The target is an ArsR-family DNA-binding transcriptional regulator from Gammaproteobacteria, or possibly one domain of it: MTEPMTPTSLFKCLADDTRTKITLLIVSEGELCVCELTAALDQSQPKISRHLALLRSAGLLMDRRQGQWVYYRLHPELPEWVTAILKEVVDANQQWLEAEAKRLCDMNGRPVNQAVCN

The starting design is a 69-residue minibinder: MTIIERLDAILDELEEIWDAAQEGVKKAGGDSKKSHEYNGIQNLAHGLMMDAEELKEMVRAIEAEEAQQ

In silico complex, binder last:
């Protein structure tokens, strides 16, 4: 996508509980694969895939493929104001993500570290 | 059918493939070899869904540019 991130586009893409939780979990972990997100959100993988497509289209996330795994991270070219907002939201709303974080910590066979599990 | 409509139909089929693979996971049970093979299908189906969504974005960008002419 060639259009830069605006406040309106950021808030529009995050006007959904699932997309916001996906984004905040990624801020906390650095990167997550679709299987980890599916487990954390306790939703069907196709539904998670559709949310990930919207977040990628908005320029908020970037995907990378490695074998059968697709993992997601914040887009490295995001403006600092975007990442600052997301960090503040994570720091202020840990309880809102508690169930998702627990499901992620309880997951078997995770391919990445468990920073959220602390 | 438009390109978008065709891509949406492909996405619907990929969801059906995912659902069918999930039934395979349930029948195979637990941490079996067959269960992991079905999970592999599901992981690859996810990648195909993301590619189909990217194609839709490309088509929409082309159509938006044409509408400005």
């Amino acid at each position: 996508m060639t259009e830069p991130m605006t406040p309106t586009s950021l808030f529009k893409c995050l006007a959904d509980d699932t997309r916001t939780k996906i984004t905040l979990l990624i801020v906390s972990e650095g990167e997550l694969c679709v299987c980890e997100l599916t487990a954390a959100l306790d939703q069907s993988q196709p539904k998670i895939s559709r949310h990930l497509a919207l977040l990628r289209s908005a320029g908020l996330l970037m995907d990378r493929r490695q074998g059968q795994w697709v993992y997601y991270r914040l887009h490295p070219e995001l403006p600092e104001w975007v990442t600052a907002i997301l960090k503040e939201v994570v720091d202020a709303n840990q309880q809102w993500l508690e169930a998702e974080a627990k499901r992620l910590c309880d997951m078997n066979g995770r391919p990445v570290n468990q920073a959220v599990c602390n | 059918m438009t390109i978008i409509e065709r891509l949406d139909a492909i996405l619907d089929e990929l969801e059906e493939i995912w659902d069918a693979a999930q039934e395979g996971v349930k029948k195979a049970g637990g941490d079996s070899k067959k269960s992991h093979e079905y999970n592999g299908i599901q992981n690859l189906a996810h990648g195909l869904m993301m590619d189909a969504e990217e194609l839709k974005e490309m088509v929409r960008a082309i159509e938006a540019e044409e509408a400005q002419q």

At the starting site, the binder's first helix sets E15 and W18 against target P46. From its second helix, H46 meets target V34, S49, V70 and Y72, M50 rests near target R56, D51 forms a salt bridge with target R65, and N43 and L44 lean on target Q68 in a loop.

All structures and binding effects here are computed rather than measured, and may be mistaken. Each variant is made from, and compared with, the best design so far, called the baseline. Residues belong to the binder unless marked as the target's.

Q: Quick sanity check on E15W+E54D: gain, loss, or wash?

A: A large predicted loss. E15 lies against target P46 and pairs with target R50, while E54 only grazes target R56. The variant cannot be placed reliably on the target. Tryptophan may be too bulky at position 15, but its effect cannot be separated from that of E54D. The starting design remains the baseline.

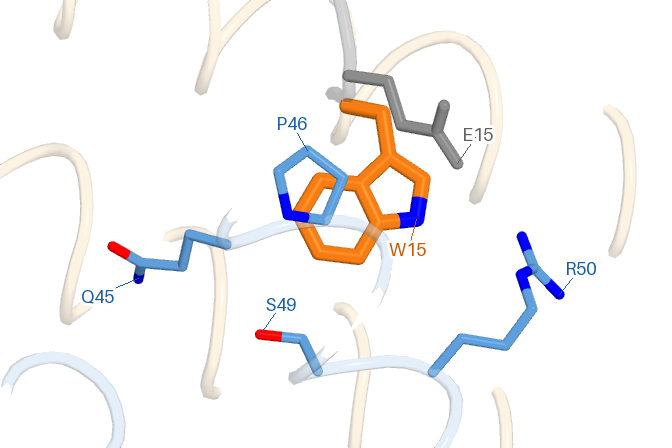
E15W is shown beside target Q45, P46, S49 and R50, with the old side chain gray, the new one orange and target residues blue. Each close-up shows one of several predicted models, with close polar atoms joined by dashes; the text follows the consensus of the predictions, so the two can differ.

Q: What is the predicted binding consequence of H36Y?

A: Decline. H36, on the second helix, has no steady partner in this pose. Tyrosine only brushes target Q68, while N43 loses its contact with that residue. The larger ring seems to find too little surface here to offset the disturbance, and the edit is dropped.

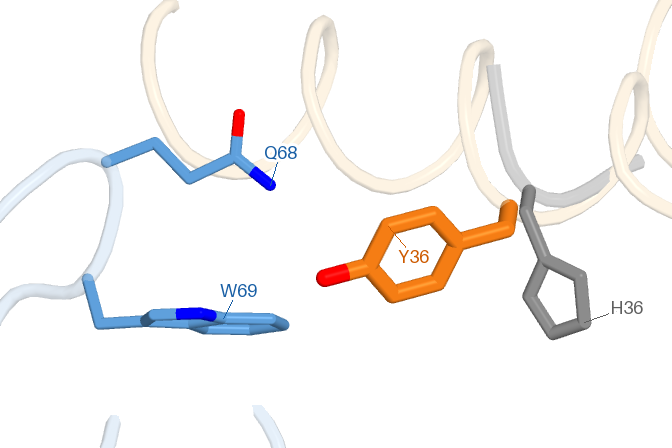
H36Y is shown with target Q68 and W69.

Q: Would you expect E15Q+L44K to destabilise the binder–target complex?

A: No, the complex is predicted to be stabilised. Neutral Q15 gives up the salt bridge to target R50. K44 lies against target Q68, as leucine does, and adds a hydrogen bond between their backbones. The binder shifts: W18 leaves target P46 for V34 and C35, S35 reaches target N108, and Q42 loses its hydrogen bond to target Q45. The new seating may explain the gain, though neither edit can take sole credit. Both enter the baseline.

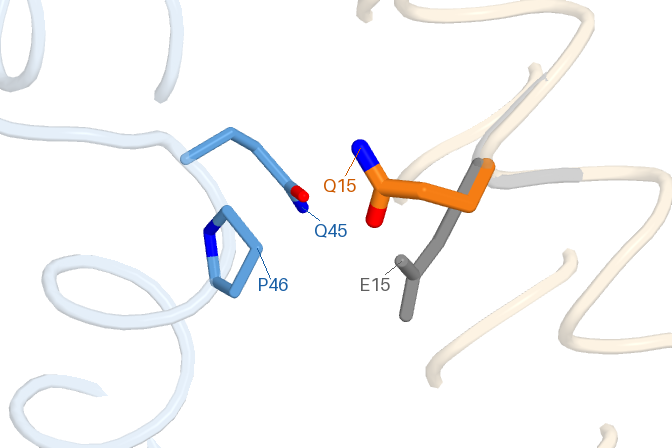
E15Q is shown near target Q45 and P46, with the old binder laid onto the new pose.

Q: Can G40M+I41Q be regarded as beneficial for engagement of the target?

A: No, it is predicted to be detrimental. On the second helix, methionine turns a glancing contact with target W69 into proper packing, while Q41 loses isoleucine's light touch on target Q68. N39 gains hydrogen bonds to the target backbone but leaves target W69, N43 leaves target C33, and K44 loses its backbone bond. Filling the space beside glycine may displace useful neighbours. Neither edit is kept.

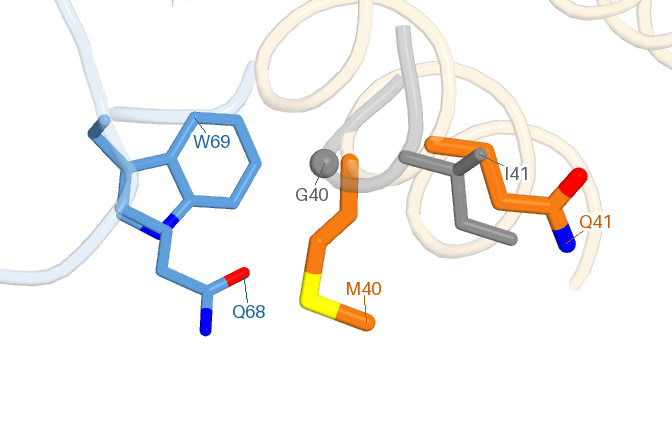
G40M+I41Q is shown with target Q68 and W69.

Q: Does the W18E variant hold on to the target more tightly?

A: Seemingly not; its predicted grip loosens greatly. W18 covers target V34, C35 and Q45, and with glutamate no dependable pose emerges. A charged carboxylate probably suits this partly nonpolar patch poorly, since burying it means stripping away water. W18 stays.

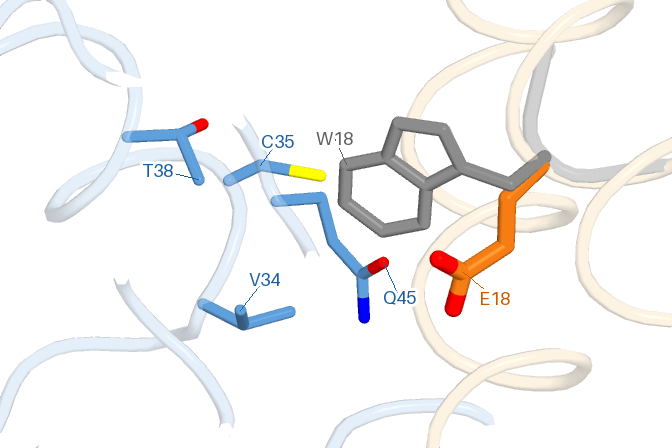
W18E is overlaid on the earlier pose, near target V34, C35, T38 and Q45.

Q: A quick check on E13A+S35I: gain, loss, or wash?

A: A predicted loss. Position 13, on the first helix, has no steady target contact either way. S35 sits against target N108, whereas isoleucine merely skims target G109. H36 also loses its packing and hydrogen bond with target G109, although M49 and M50 gain contacts elsewhere. The branched side chain may unsettle the fit against this loop, but E13A could contribute. Both are discarded.

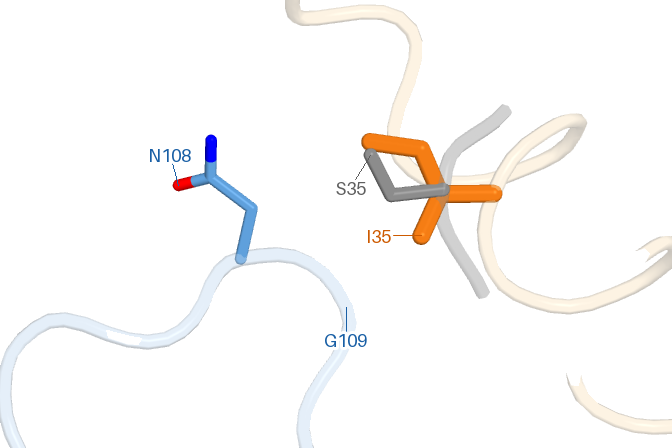
S35I is shown with target N108 and G109.

Q: What verdict describes the predicted binding consequence of N39W?

A: None. N39, on the second helix, touches target C35 and W69. Tryptophan keeps both and extends to target M107, N108 and G109, but S35 loses target N108 and Q42 loses target C35. The gains and losses appear roughly to cancel, and the baseline is unchanged.

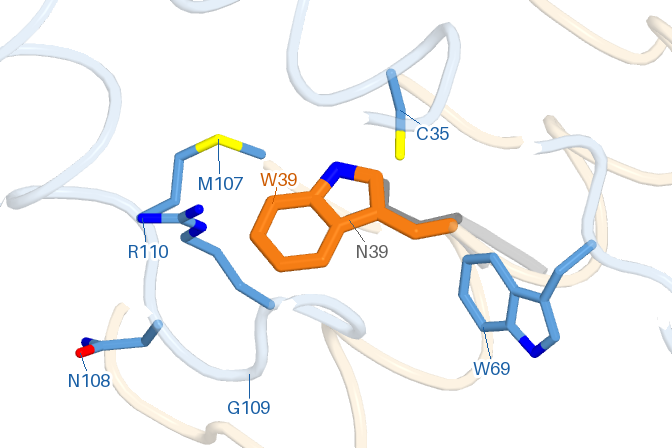
N39W is shown with target C35, W69 and M107 through R110.

Q: Would you expect S35I+N39H to destabilise the complex?

A: Yes, it is modelled as less stable. I35 keeps serine's contact with target N108, and H39 keeps asparagine's with target C35 and W69. Farther away, Q15 gains a hydrogen bond to target Q45 as H46 loses one, and M50 trades target D63 for L52 and A53. These exchanges do not clearly explain the decline. The baseline stands.

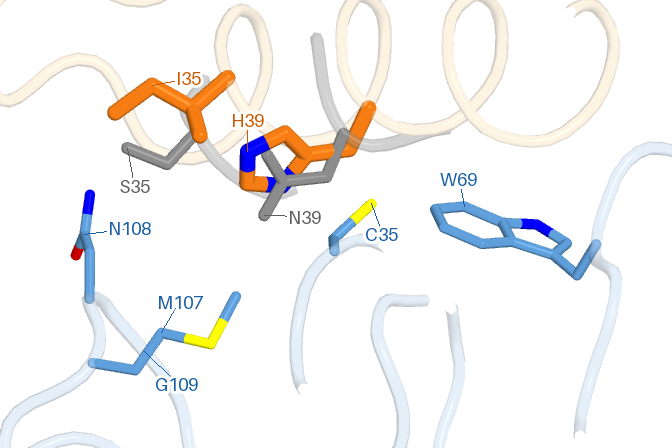
S35I+N39H is shown with target C35, W69 and M107 through G109.

Q: Can N43R+M50R be considered beneficial for engaging the target?

A: No, it is predicted to be severely detrimental. In the baseline, N43 fits against target C33 and W69, and M50 against target R56, D63 and Y72. The variant finds no convincing placement. Arginine may be too long at position 43, or repelled by target R56 at position 50. Neither edit is retained.

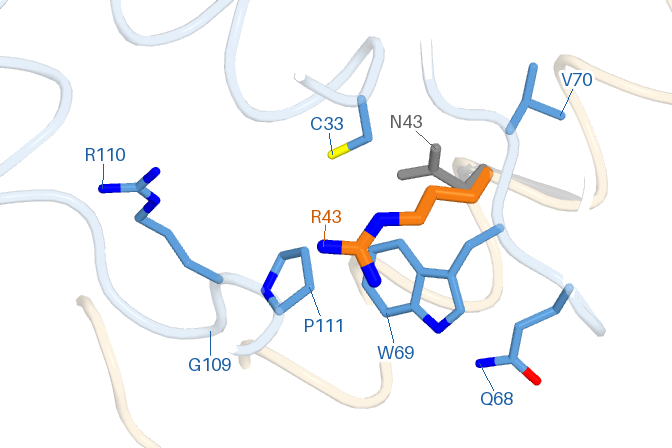
N43R is overlaid on the earlier pose, near target C33, Q68 through V70 and G109 through P111.

Q: Does S32Q+N39S give a tighter hold on the target?

A: Seemingly not; the modelled hold is far weaker. S32 hydrogen-bonds to target N108 and N39 rests on target C35 and W69, but neither replacement has a steady partner. The binder shifts, with W18 returning from target V34 and C35 to P46, and S35 leaving target N108. One or both original residues probably help secure the baseline's seating, and both stay.

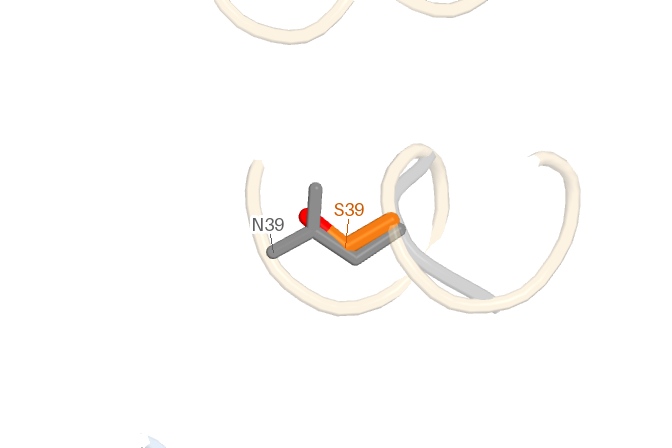
N39S is shown with the old binder laid onto the new pose.

Q: Quick sanity check on S35I+K44F: gain, loss, or wash?

A: A large computed loss. F44 preserves lysine's packing and backbone bond with target Q68, while I35 has only a faint contact with target N108. H36 comes away from target G109, and Q42 from target C35. Every variant containing S35I has fared worse, which casts suspicion on it without isolating it. The contacts do not explain why this drop is so steep. The pair is dropped.

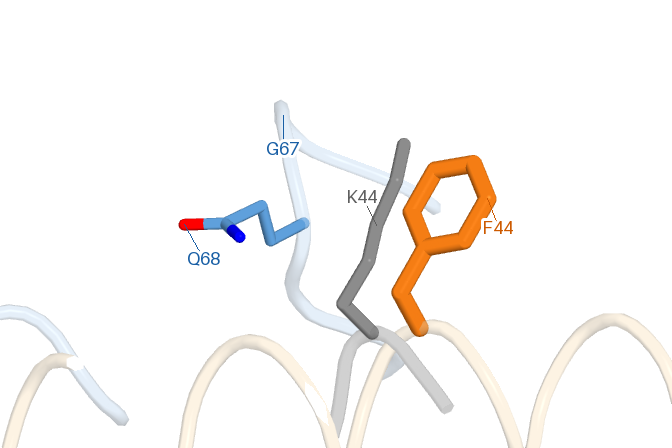
K44F is shown with target G67 and Q68.

Q: How is H36R predicted to affect binding?

A: Decline, and a steep one. H36 now lies against target W69 and G109 and hydrogen-bonds to the latter's backbone. With arginine, the pose becomes uncertain. A flexible, charged chain seems a poor substitute for a compact ring here, so the baseline holds.

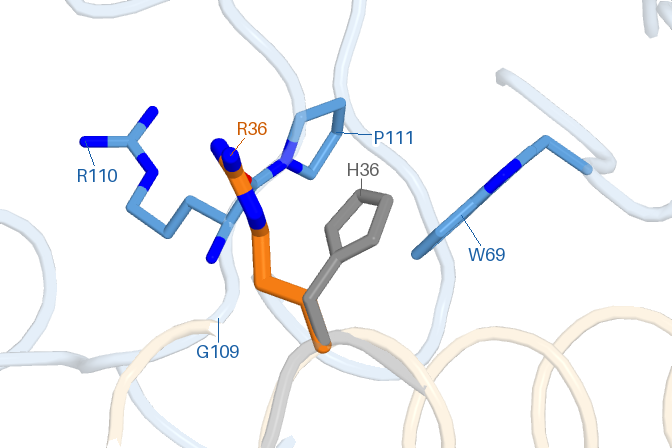
H36R is overlaid on the earlier pose, near target W69, G109, R110 and P111.

Q: Would you expect W18M+H36Y to destabilise the binder–target complex?

A: No, the prediction is a more stable complex. M18 keeps tryptophan's contact with target Q45 but gives up target V34 and C35. Y36 loses histidine's hydrogen bond, yet spreads beyond target W69 and G109 to R110 and P111. N39 gains hydrogen bonds to the backbone of target N108 and G109, while H46 loses its bond to target Q45.

Aromatic rings pack well against tryptophan and proline. H36Y alone is unfavorable in the starting design, so the shifted pose may be what gives tyrosine a useful surface, although W18M could also be responsible. Both edits join the baseline.

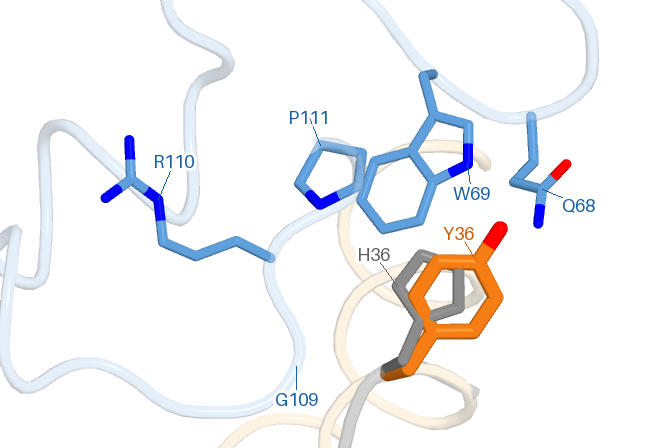
H36Y is shown with target Q68, W69 and G109 through P111.

Q: Can Q15S+N43V be regarded as beneficial for target engagement?

A: No, it is computed to be highly detrimental. In this baseline, Q15 hydrogen-bonds to target Q45, while N43 touches target C33 and W69 and bonds to the backbone of target V70. No trustworthy pose results from the edits. Serine may be too short to reach, and valine's side chain cannot hydrogen-bond, so either could matter. Both amides stay.

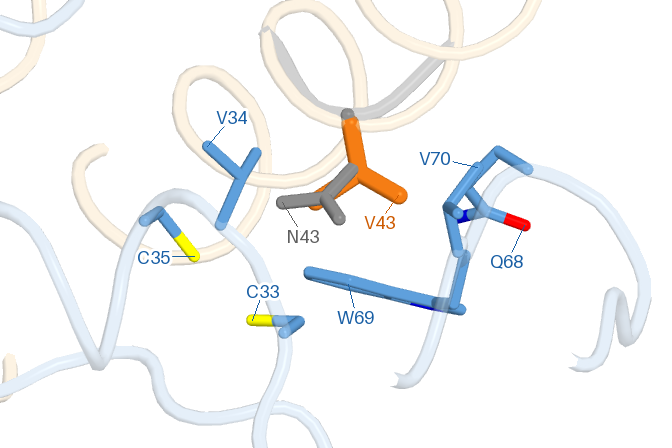
N43V is overlaid on the earlier pose, near target C33 through C35 and Q68 through V70.

Q: Does the N43Y+M50E variant grip the target more tightly?

A: Seemingly not; its predicted grip is much looser. Tyrosine puts a large ring where N43 closely approaches the backbone of target V70. Glutamate puts a negative charge where M50 packs beside target R56, Y72 and acidic D63. Crowding and repulsion are both plausible, but the variant has no reliable pose to check them against. It is set aside.

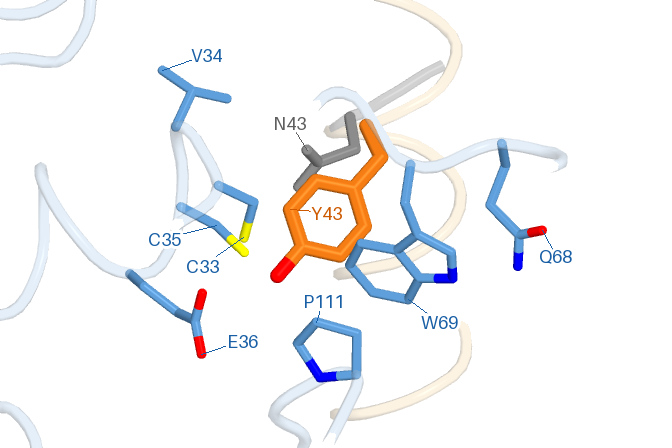
N43Y is overlaid on the earlier pose, near target C33 through E36, Q68, W69 and P111.

Q: A quick check on Y36R: gain, loss, or wash?

A: A heavy predicted loss. Y36 covers target W69 and G109 through P111, and replacing it leaves the binder's placement unresolved. Arginine has now fared badly in place of both histidine and tyrosine, suggesting that this surface prefers a ring, and perhaps resists positive charge near target R110. Y36 stays.

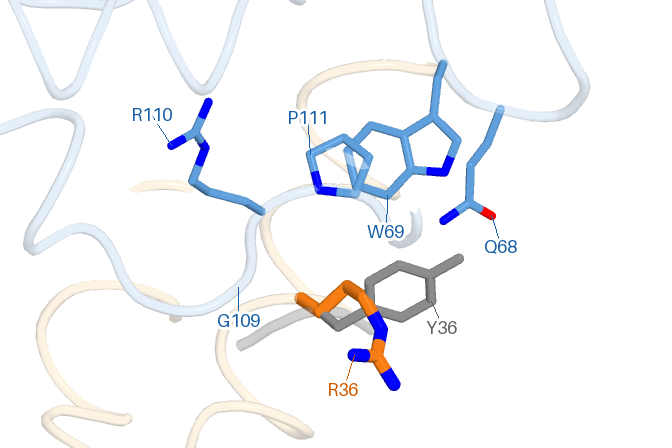
Y36R is shown with target Q68, W69 and G109 through P111.

Q: What verdict sums up the predicted binding consequence of N39Y?

A: Improvement. Tyrosine keeps asparagine's contacts with target C35 and W69, and exchanges hydrogen bonds to the backbone of target N108 and G109 for packing against target M107 and G109. S35 loses target N108, but the ring's broader coverage apparently outweighs these costs. Tryptophan reaches similar residues without a gain in an earlier baseline, so ring size or the neighbouring Y36 may matter. N39Y is carried forward.

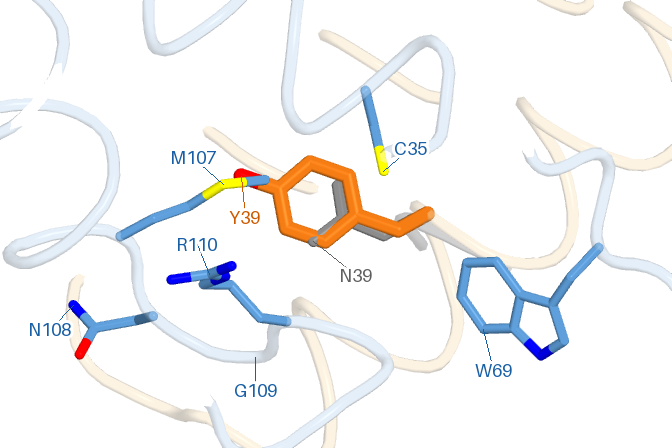
N39Y is shown with target C35, W69 and M107 through R110.

Q: Would you expect Y36L+Y39V to destabilise the complex?

A: Yes, it is predicted to be greatly destabilised. Both tyrosines touch target W69 and G109, with Y36 also reaching target P111 and Y39 reaching target C35 and M107. The variant yields no credible pose. Its smaller aliphatic side chains probably cannot span the same surface, though the loss cannot be assigned to either alone. The tyrosines remain.

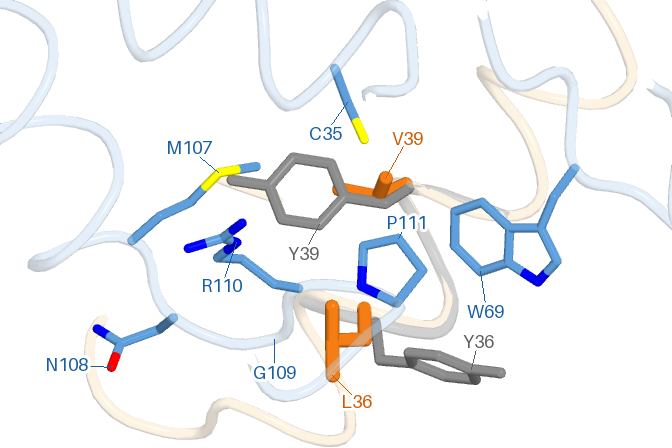
Y36L+Y39V is overlaid on the earlier pose, near target C35, W69 and M107 through P111.

Q: Can Y39I+N43I be regarded as beneficial for engagement of the target?

A: No, it is predicted to be strongly detrimental. The edits remove the ring lying across target C35, W69, M107 and G109, along with the amide bonded to target V70, and no well-defined pose remains. Isoleucine offers neither a flat face nor a polar group, which may explain the result. Neither edit is adopted.

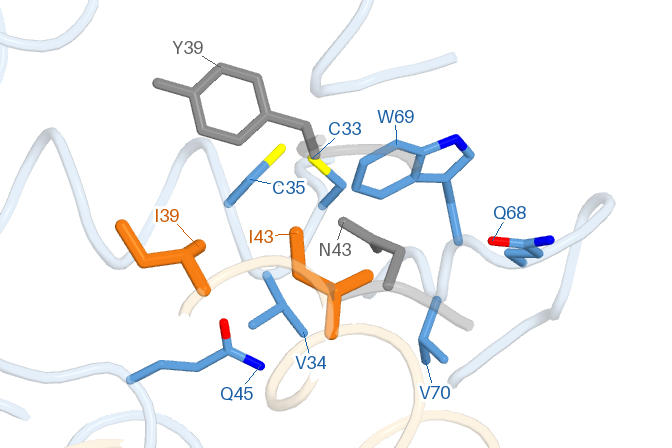
Y39I+N43I is shown with target C33 through C35, Q45 and Q68 through V70.

The best design overall carries E15Q+W18M+H36Y+N39Y+L44K, has a confidently modelled interface, and is predicted to bind far better than the start: MTIIERLDAILDELQEIMDAAQEGVKKAGGDSKKSYEYYGIQNKAHGLMMDAEELKEMVRAIEAEEAQQ

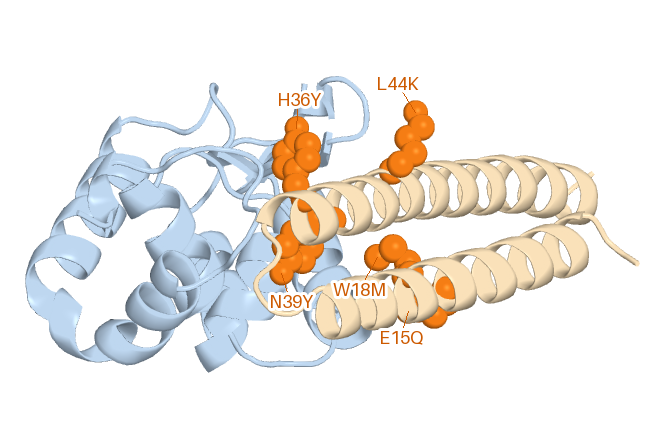
The final complex is shown with the target pale blue, the binder pale orange and side chains that differ from the start as orange spheres.

The predictions favor a binder whose second helix carries most of the interface. Tyrosines at positions 36 and 39 cover target W69 and the target loop from M107 to P111. A small amide at 43 bonds to the backbone of target V70, and K44 meets target Q68 backbone to backbone. Farther along, flexible, uncharged M50 lies against target R56, D63 and Y72. H46 hydrogen-bonds to target Y72 and D51 pairs with target R65, though neither is tested by an edit. On the first helix, neutral Q15 and nonpolar M18 meet target Q45.

The clearest things to avoid, by these predictions, are glutamate at 18 and arginine at 36. Paired edits also argue, less directly, against isoleucine at 35, methionine at 40, small or aliphatic replacements for the tyrosines, bulky or nonpolar residues at 43, and either charge at 50. Added bulk appears to help where it extends packing across the target's loops while leaving positions 43 and 44 seated.